Side-chain variants of a nanobody against a DUF2237 domain-containing protein

The target was a DUF2237 domain-containing protein: MAKNVLGGELQCCCTSPKTGFYRDGFCNTGPQDTGRHVVCAQVTAEFLNFSKSRGNDLMSPAPMFSFPGLKPGDRWCLCASRWKEAYDAGCAPPVFLEATHENVLKFGIALEDLKKHAIPYVGS

The starting nanobody, numbered sequentially along its chain, was: QLQLVESGGGLVQAGGSMRLSCAASGTISNLWIGWHRQAPGKQRELVAKINDGSTTYDDSVKGRFTISRDNTKNTVYLQMNSLKVEDTAVYYCAAYLESVGDLKYWGQGTQVTVSS

A model of the two together, with the target as the first chain:
């Protein structure tokens, strides 16, 4: 069983839209996940615009990748580096710790920083 | 489904030039498009990639290869100059959206052979 950053069982991030490297709704990861899609975040308008300006356009639909485009309030399993980039710029979106994979701590993100941006988890 | 079709490969003498084309069946304006190559006995490696505002090159091809795109034709080009025997490989075009994982669409590849 994969674990979250709190030491518990990794919880579902979102199934509508279906997120995750494995497209199963979980911010799970493995050796093939070079993007390290481990941070379950609730995206904001500020984050979406910032991330687009940095080459990570999460708003535009990409139907050929089964990606509908995100709106403020949607949940998504973000690349660890993209959350960190936004954090360093002062515009990181809120996160759900229960749905954020423990391996995020290996990727240059401190648990204390995630906790500052944490919001209450209510199942998917 | 996105389809990618490579063209322009073939046989060329060392020091020569060649241009590869990657034609997409749909819009590519919000995607990364990359050229990768696989030489015999080696893993497939990125050669160059492009999105709307950025290009990236492997160090072995900097100054010799240029990636460019024509959004009106949904086509990406790889101009290869000063070709060397070690550039011999099957060249693949790939499209991906970083944020949804490593899901990529690949062309079938085009052979580039550089003779001495």
């Amino acid at each position: 069983m994969a674990k979250n950053v709190l030491g518990g069982e990794l919880q579902c991030c979102c199934t509508s839209p279906k997120t995750g490297f494995y497209r199963d709704g979980f911010c799970n990861t493995g050796p093939q996940d070079t993007g390290r899609h481990v941070v379950c975040a609730q995206v904001t308008a500020e984050f979406l615009n910032f991330s687009k300006s940095r080459g990570n356009d999460l708003m535009s639909p990409a139907p050929m990748f089964s990606f509908p485009g995100l709106k403020p309030g949607d949940r998504w399993c973000l690349c660890a580096s993209r959350w960190k980039e936004a954090y360093d710029a002062g515009c990181a979106p809120p996160v759900f710790l229960e749905a954020t994979h423990e391996n995020v701590l290996k990727f240059g993100i401190a648990l204390e920083d995630l906790k500052k941006h944490a919001i209450p988890y209510v199942g998917s | 489904q996105l389809q990618l079709v490579e063209s322009g490969g073939g046989l060329v003498q060392a020091g020569g030039s060649m241009r590869l084309s990657c034609a997409a069946s749909g819009t590519i304006s919000n995607l990364w498009i990359g050229w990768h190559r696989q030489a015999p006995g080696k893993q497939r490696e990125l050669v160059a990639k492009i999105n709307d505002g950025s290009t990236t090159y492997d160090d072995s091809v900097k100054g010799r290869f240029t990636i460019s795109r024509d959004n009106t034709k949904n086509t990406v080009y790889l101009q290869m100059n000063s070709l060397k025997v070690e550039d011999t490989a099957v060249y693949y075009c790939a499209a991906y959206l970083e944020s949804v994982g490593d899901l990529k669409y690949w062309g079938q590849g085009t052979q580039v052979t550089v003779s001495s």

All structures and outcomes described here were computed from models of the interface, and none was measured.

The first step, Y105W, enlarged a CDR3 tyrosine that lay against target M64 and F65 and hydrogen-bonded to the M64 backbone. When it was introduced, the predicted verdict for binding was severe impairment relative to the starting design. No reliable pose emerged, perhaps because tryptophan is bulkier and lacks the tyrosine hydroxyl.

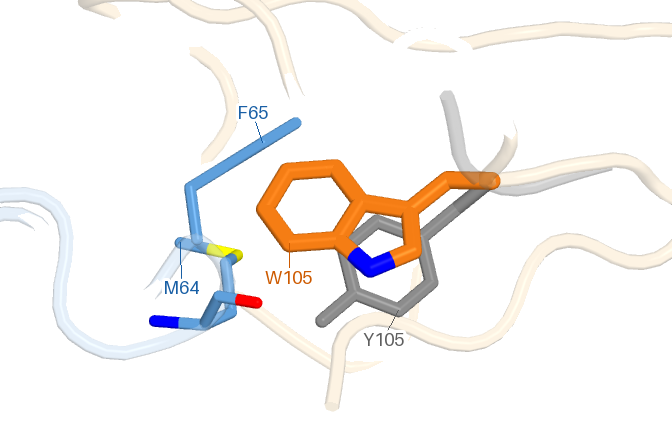
Y105W laid onto the earlier pose, with the old side chain gray, the new one orange and target M64 and F65 blue. Each close-up shows one of several predicted models, with close polar atoms joined by dashes; a bond that most other predictions lack is treated as absent in the text.

N51L replaced a CDR2 asparagine that only grazed target G55. On assessment, it seemed to hurt predicted binding. The nanobody could not be placed with confidence. So light a contact explained little, although leucine would be unable to hydrogen-bond to the nearby target backbone through its side chain.

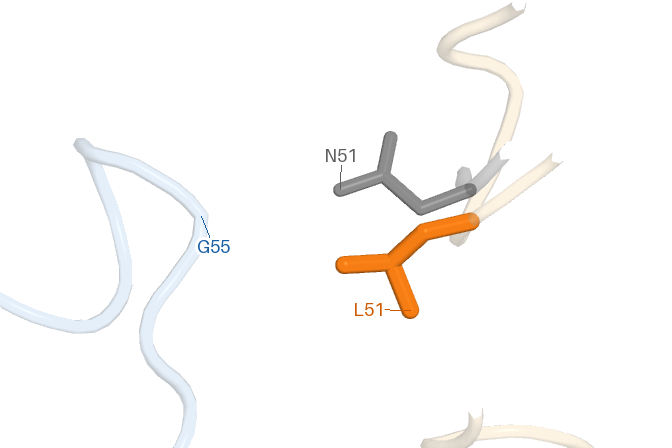
N51L beside target G55.

L103S put a small polar residue in place of a CDR3 leucine resting on target F65. The edit seemed not to matter for modelled binding, and the starting design was retained. Serine scarcely reached F65, suggesting that this leucine's contact was dispensable.

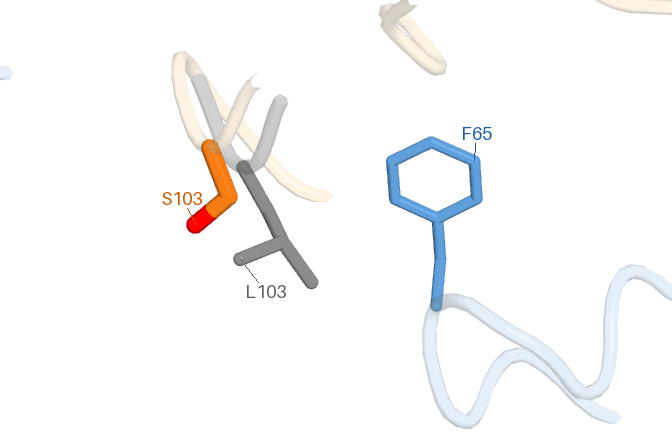
L103S beside target F65.

S99A removed the hydroxyl from a CDR3 serine that touched target L58 and made a backbone hydrogen bond to target W76. Binding was evaluated and predicted to improve, so this became the best design so far. Alanine kept the backbone bond and now lay against target F67. A small nonpolar side chain probably suited these hydrophobic surroundings better.

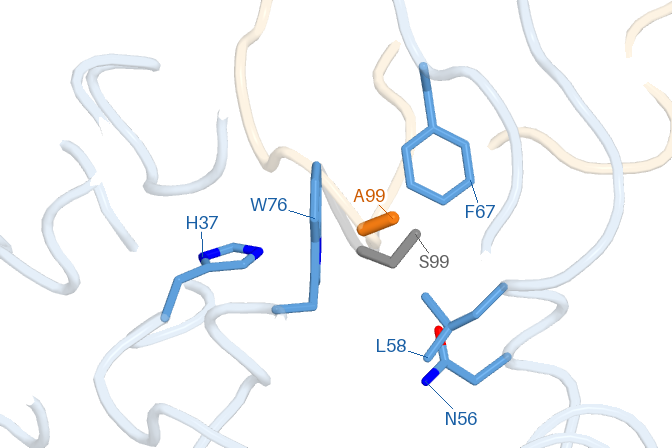
S99A among target H37, N56, L58, F67 and W76.

With S99A carried forward, L97E placed a charge where a CDR3 leucine met target F65 and F67. Once it was introduced, computed binding was greatly impaired. The complex had no dependable pose, plausibly because a carboxylate is costly to shield from water between aromatic rings.

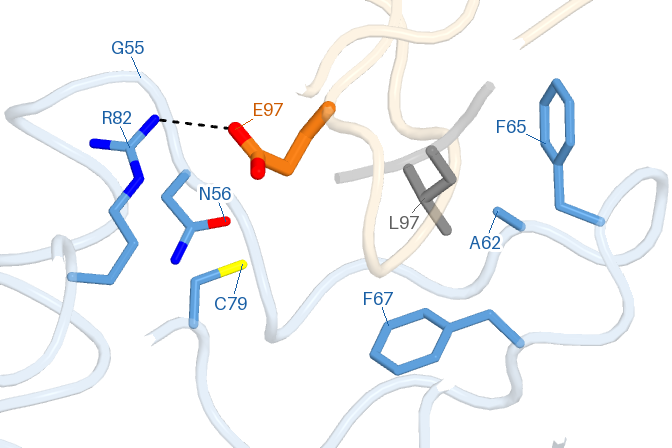
L97E with nearby target residues, including A62, F65 and F67.

A99F added a ring to the binder alanine that touched target F67 and bonded through its backbone to target W76. The prediction pointed to much weaker binding than in the best design so far. No convincing arrangement was found, suggesting that the site lacked room for the ring, however hydrophobic.

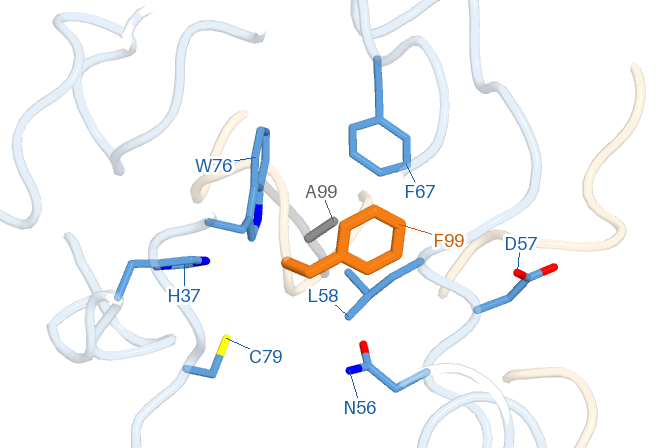
A99F with nearby target residues, including L58, F67 and W76.

E98R reversed the charge of a CDR3 glutamate that formed a salt bridge with target R82, touched target C79 and made a backbone hydrogen bond to target H37. The edit seemed to hurt modelled binding severely. The pose became uncertain, consistent with losing the salt bridge and bringing like charges together.

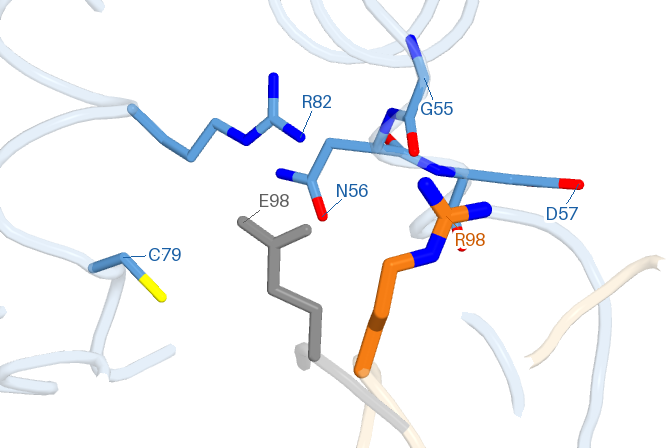
E98R laid onto the earlier pose, near target residues including C79 and R82.

L97D exchanged the binder leucine lying against target F65 and F67 for aspartate. When binding was computed, it fell far below that of the best design so far. As with glutamate, no reliable pose remained, so this aromatic patch appeared to reject an acid of either length.

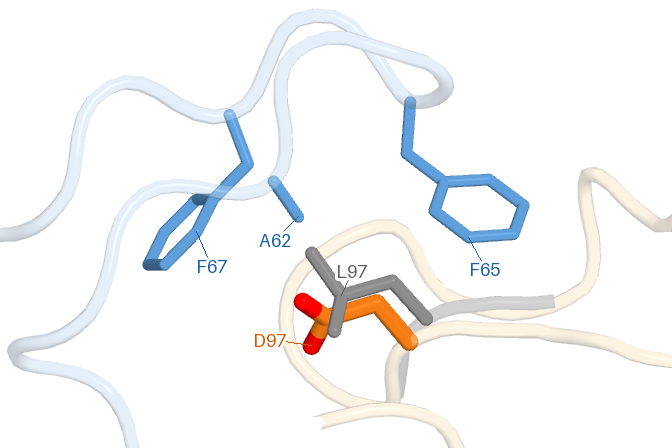
L97D beside target A62, F65 and F67.

E98D kept the charge but shortened the binder glutamate that paired with target R82 and contacted target H37 and C79. With this edit in place, the predicted verdict was a large impairment. The nanobody again lacked a trustworthy placement. Negative charge alone appeared insufficient, and glutamate's reach was probably needed as well.

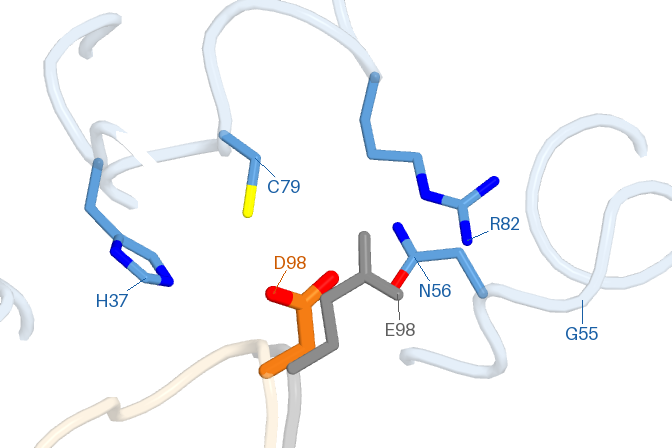
E98D with nearby target residues, including H37, C79 and R82.

K104E reversed the charge of a CDR3 lysine that touched target F65 and hydrogen-bonded to the backbone of target M64. In the prediction it seemed binding-neutral, and it was not kept. The glutamate made no lasting target contact, while binder D102 gained a salt bridge with target R23. The loss and gain may have offset each other.

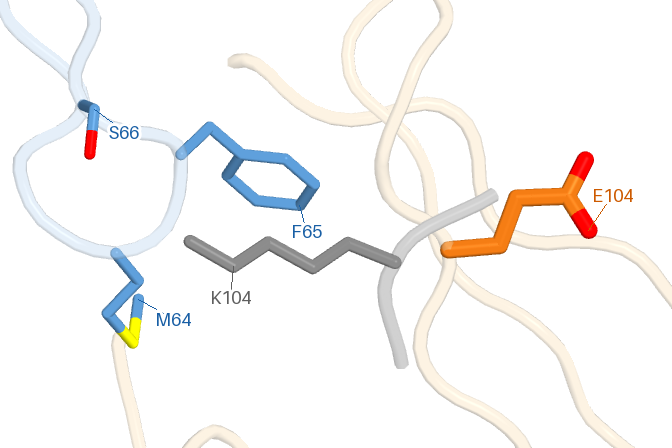
K104E beside target M64, F65 and S66.

L97Y substituted an aromatic residue for the binder leucine next to target F65 and F67. This seemed to hurt computed binding. Tyrosine nevertheless kept both contacts, reached target A62 and hydrogen-bonded to the backbone of target D57, while binder A99 gained a backbone bond to target H37. These contacts did not explain the decline, though retained hydrophobic packing may be why tyrosine cost less than the acids.

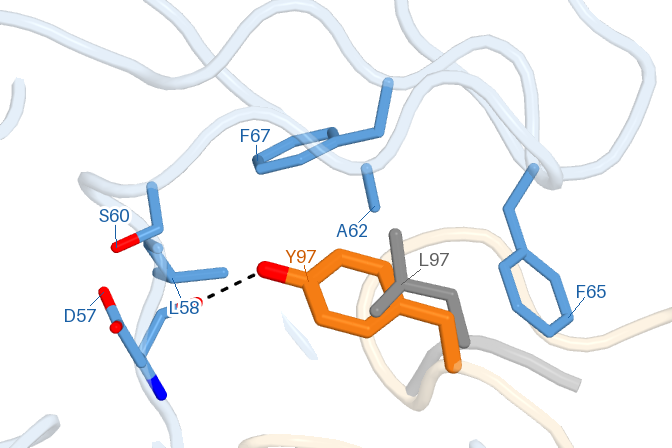
L97Y with nearby target residues, including D57, A62, F65 and F67.

A99Y placed tyrosine at the binder alanine that contacted target F67 and W76. Binding was evaluated and predicted to suffer greatly. As with phenylalanine, no pose could be assigned with confidence. Since serine and alanine both fitted, size was the likeliest limit.

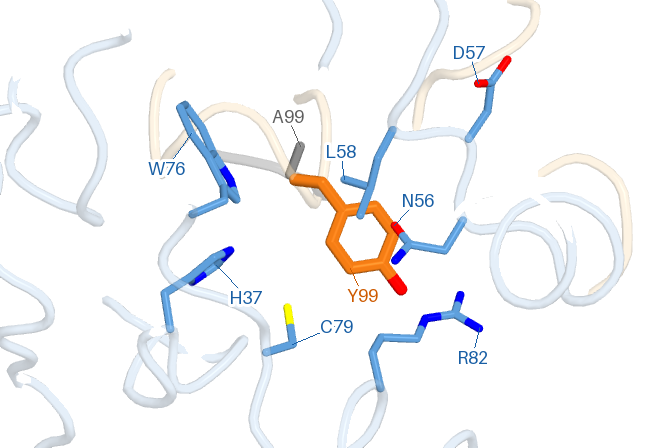
A99Y laid onto the earlier pose, near target residues including H37, L58 and W76.

T56Y enlarged a CDR2 threonine that had no consistent contact with the target. When it was introduced, the verdict for predicted binding was essentially no change, and threonine stayed. Tyrosine found no steady partner either, presumably because the position lay too far from the target.

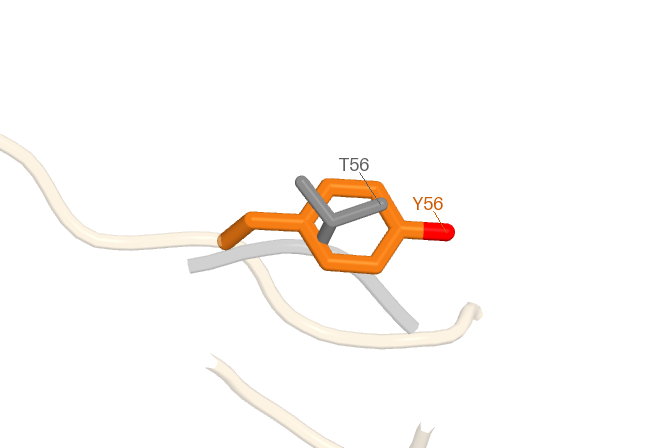
T56Y, with no target residue close enough to be drawn.

L31I moved the branch point of a CDR1 leucine that leaned on target F65. It appeared neutral for modelled binding and was not carried forward. Isoleucine maintained the contact, suggesting that either aliphatic shape served.

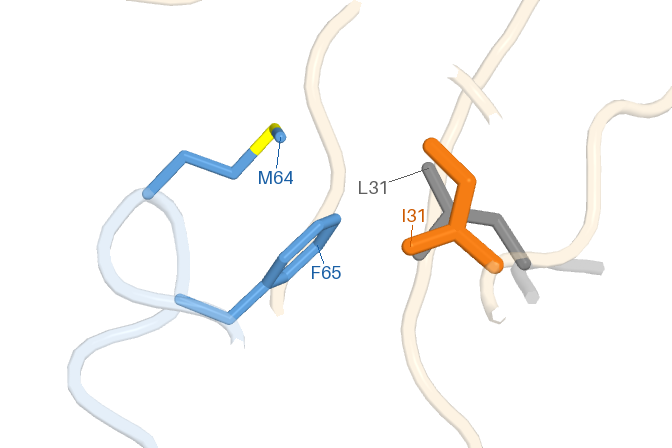
L31I beside target M64 and F65.

G101P constrained a CDR3 glycine that, in the best design so far, only brushed target F21 and H37. The edit seemed to weaken predicted binding. Proline pressed more closely on both residues, but binder A99 lost its backbone hydrogen bond to target W76. The rigid ring may have distorted the loop at a cost exceeding the added packing.

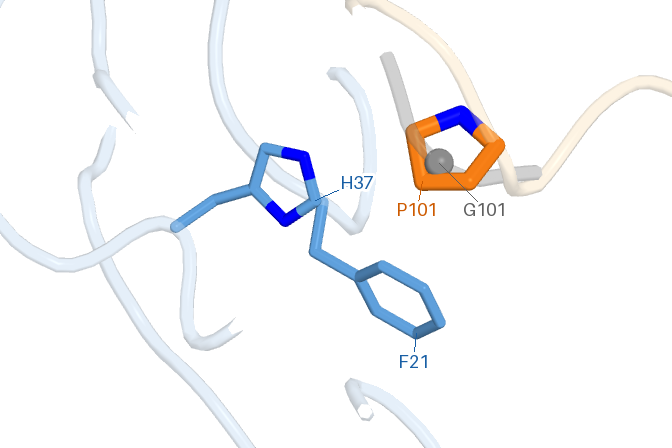
G101P beside target F21 and H37.

G53V added a branched side chain at a CDR2 glycine with no persistent target contact. Binding was evaluated and predicted to be far stronger than in the best design so far, and the edit was kept. Valine settled against target R54 and G55. Elsewhere, binder N30 gained a hydrogen bond to the backbone of target P61 and binder D102 met target F65, while binder L2 lost contact with target M64 and binder V100 with target F65. Valine probably extended the interface, though the accompanying rearrangement may also have contributed.

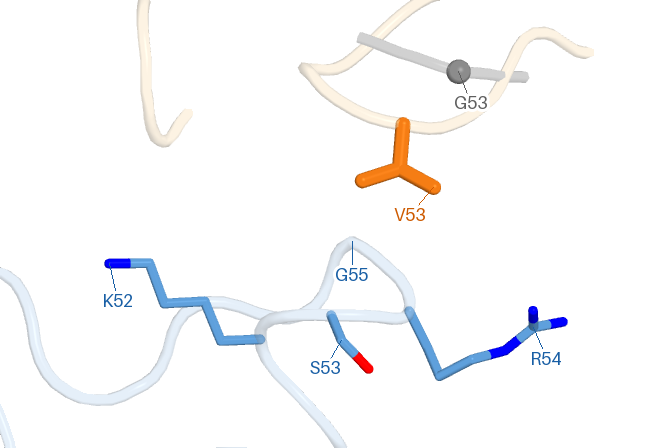
G53V beside target K52, S53, R54 and G55.

The best design overall combined S99A and G53V, with a confidently modelled interface and far better predicted binding than the start: QLQLVESGGGLVQAGGSMRLSCAASGTISNLWIGWHRQAPGKQRELVAKINDVSTTYDDSVKGRFTISRDNTKNTVYLQMNSLKVEDTAVYYCAAYLEAVGDLKYWGQGTQVTVSS

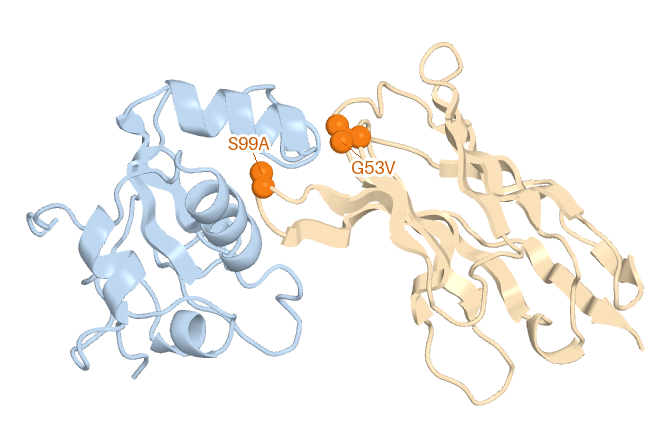
The final complex, with the target pale blue, the binder pale orange and the side chains changed by S99A and G53V as orange spheres.

Taken together, the predictions favored an interface carried by CDR3. On the binder, they favored leucine at 97 against target F65 and F67, glutamate at 98 to reach target R82, and alanine at 99, with its backbone bonded to target W76. Glycine was preferred to proline at binder position 101, and tyrosine to tryptophan at 105, beside target M64 and F65. CDR2 added support through V53, against target R54 and G55, and N51, which hydrogen-bonded to the G55 backbone in the final design. Binder positions 31, 56, 103 and 104 tolerated the one substitution tried at each.

The predictions disfavored acids or, less strongly, tyrosine at binder position 97, a shortened or oppositely charged side chain at 98, aromatic bulk at 99 and leucine at 51. Extra contacts alone did not ensure better predicted binding. The target appeared to reward compact nonpolar side chains that left the loop's backbone hydrogen bonds and the salt bridge to target R82 intact.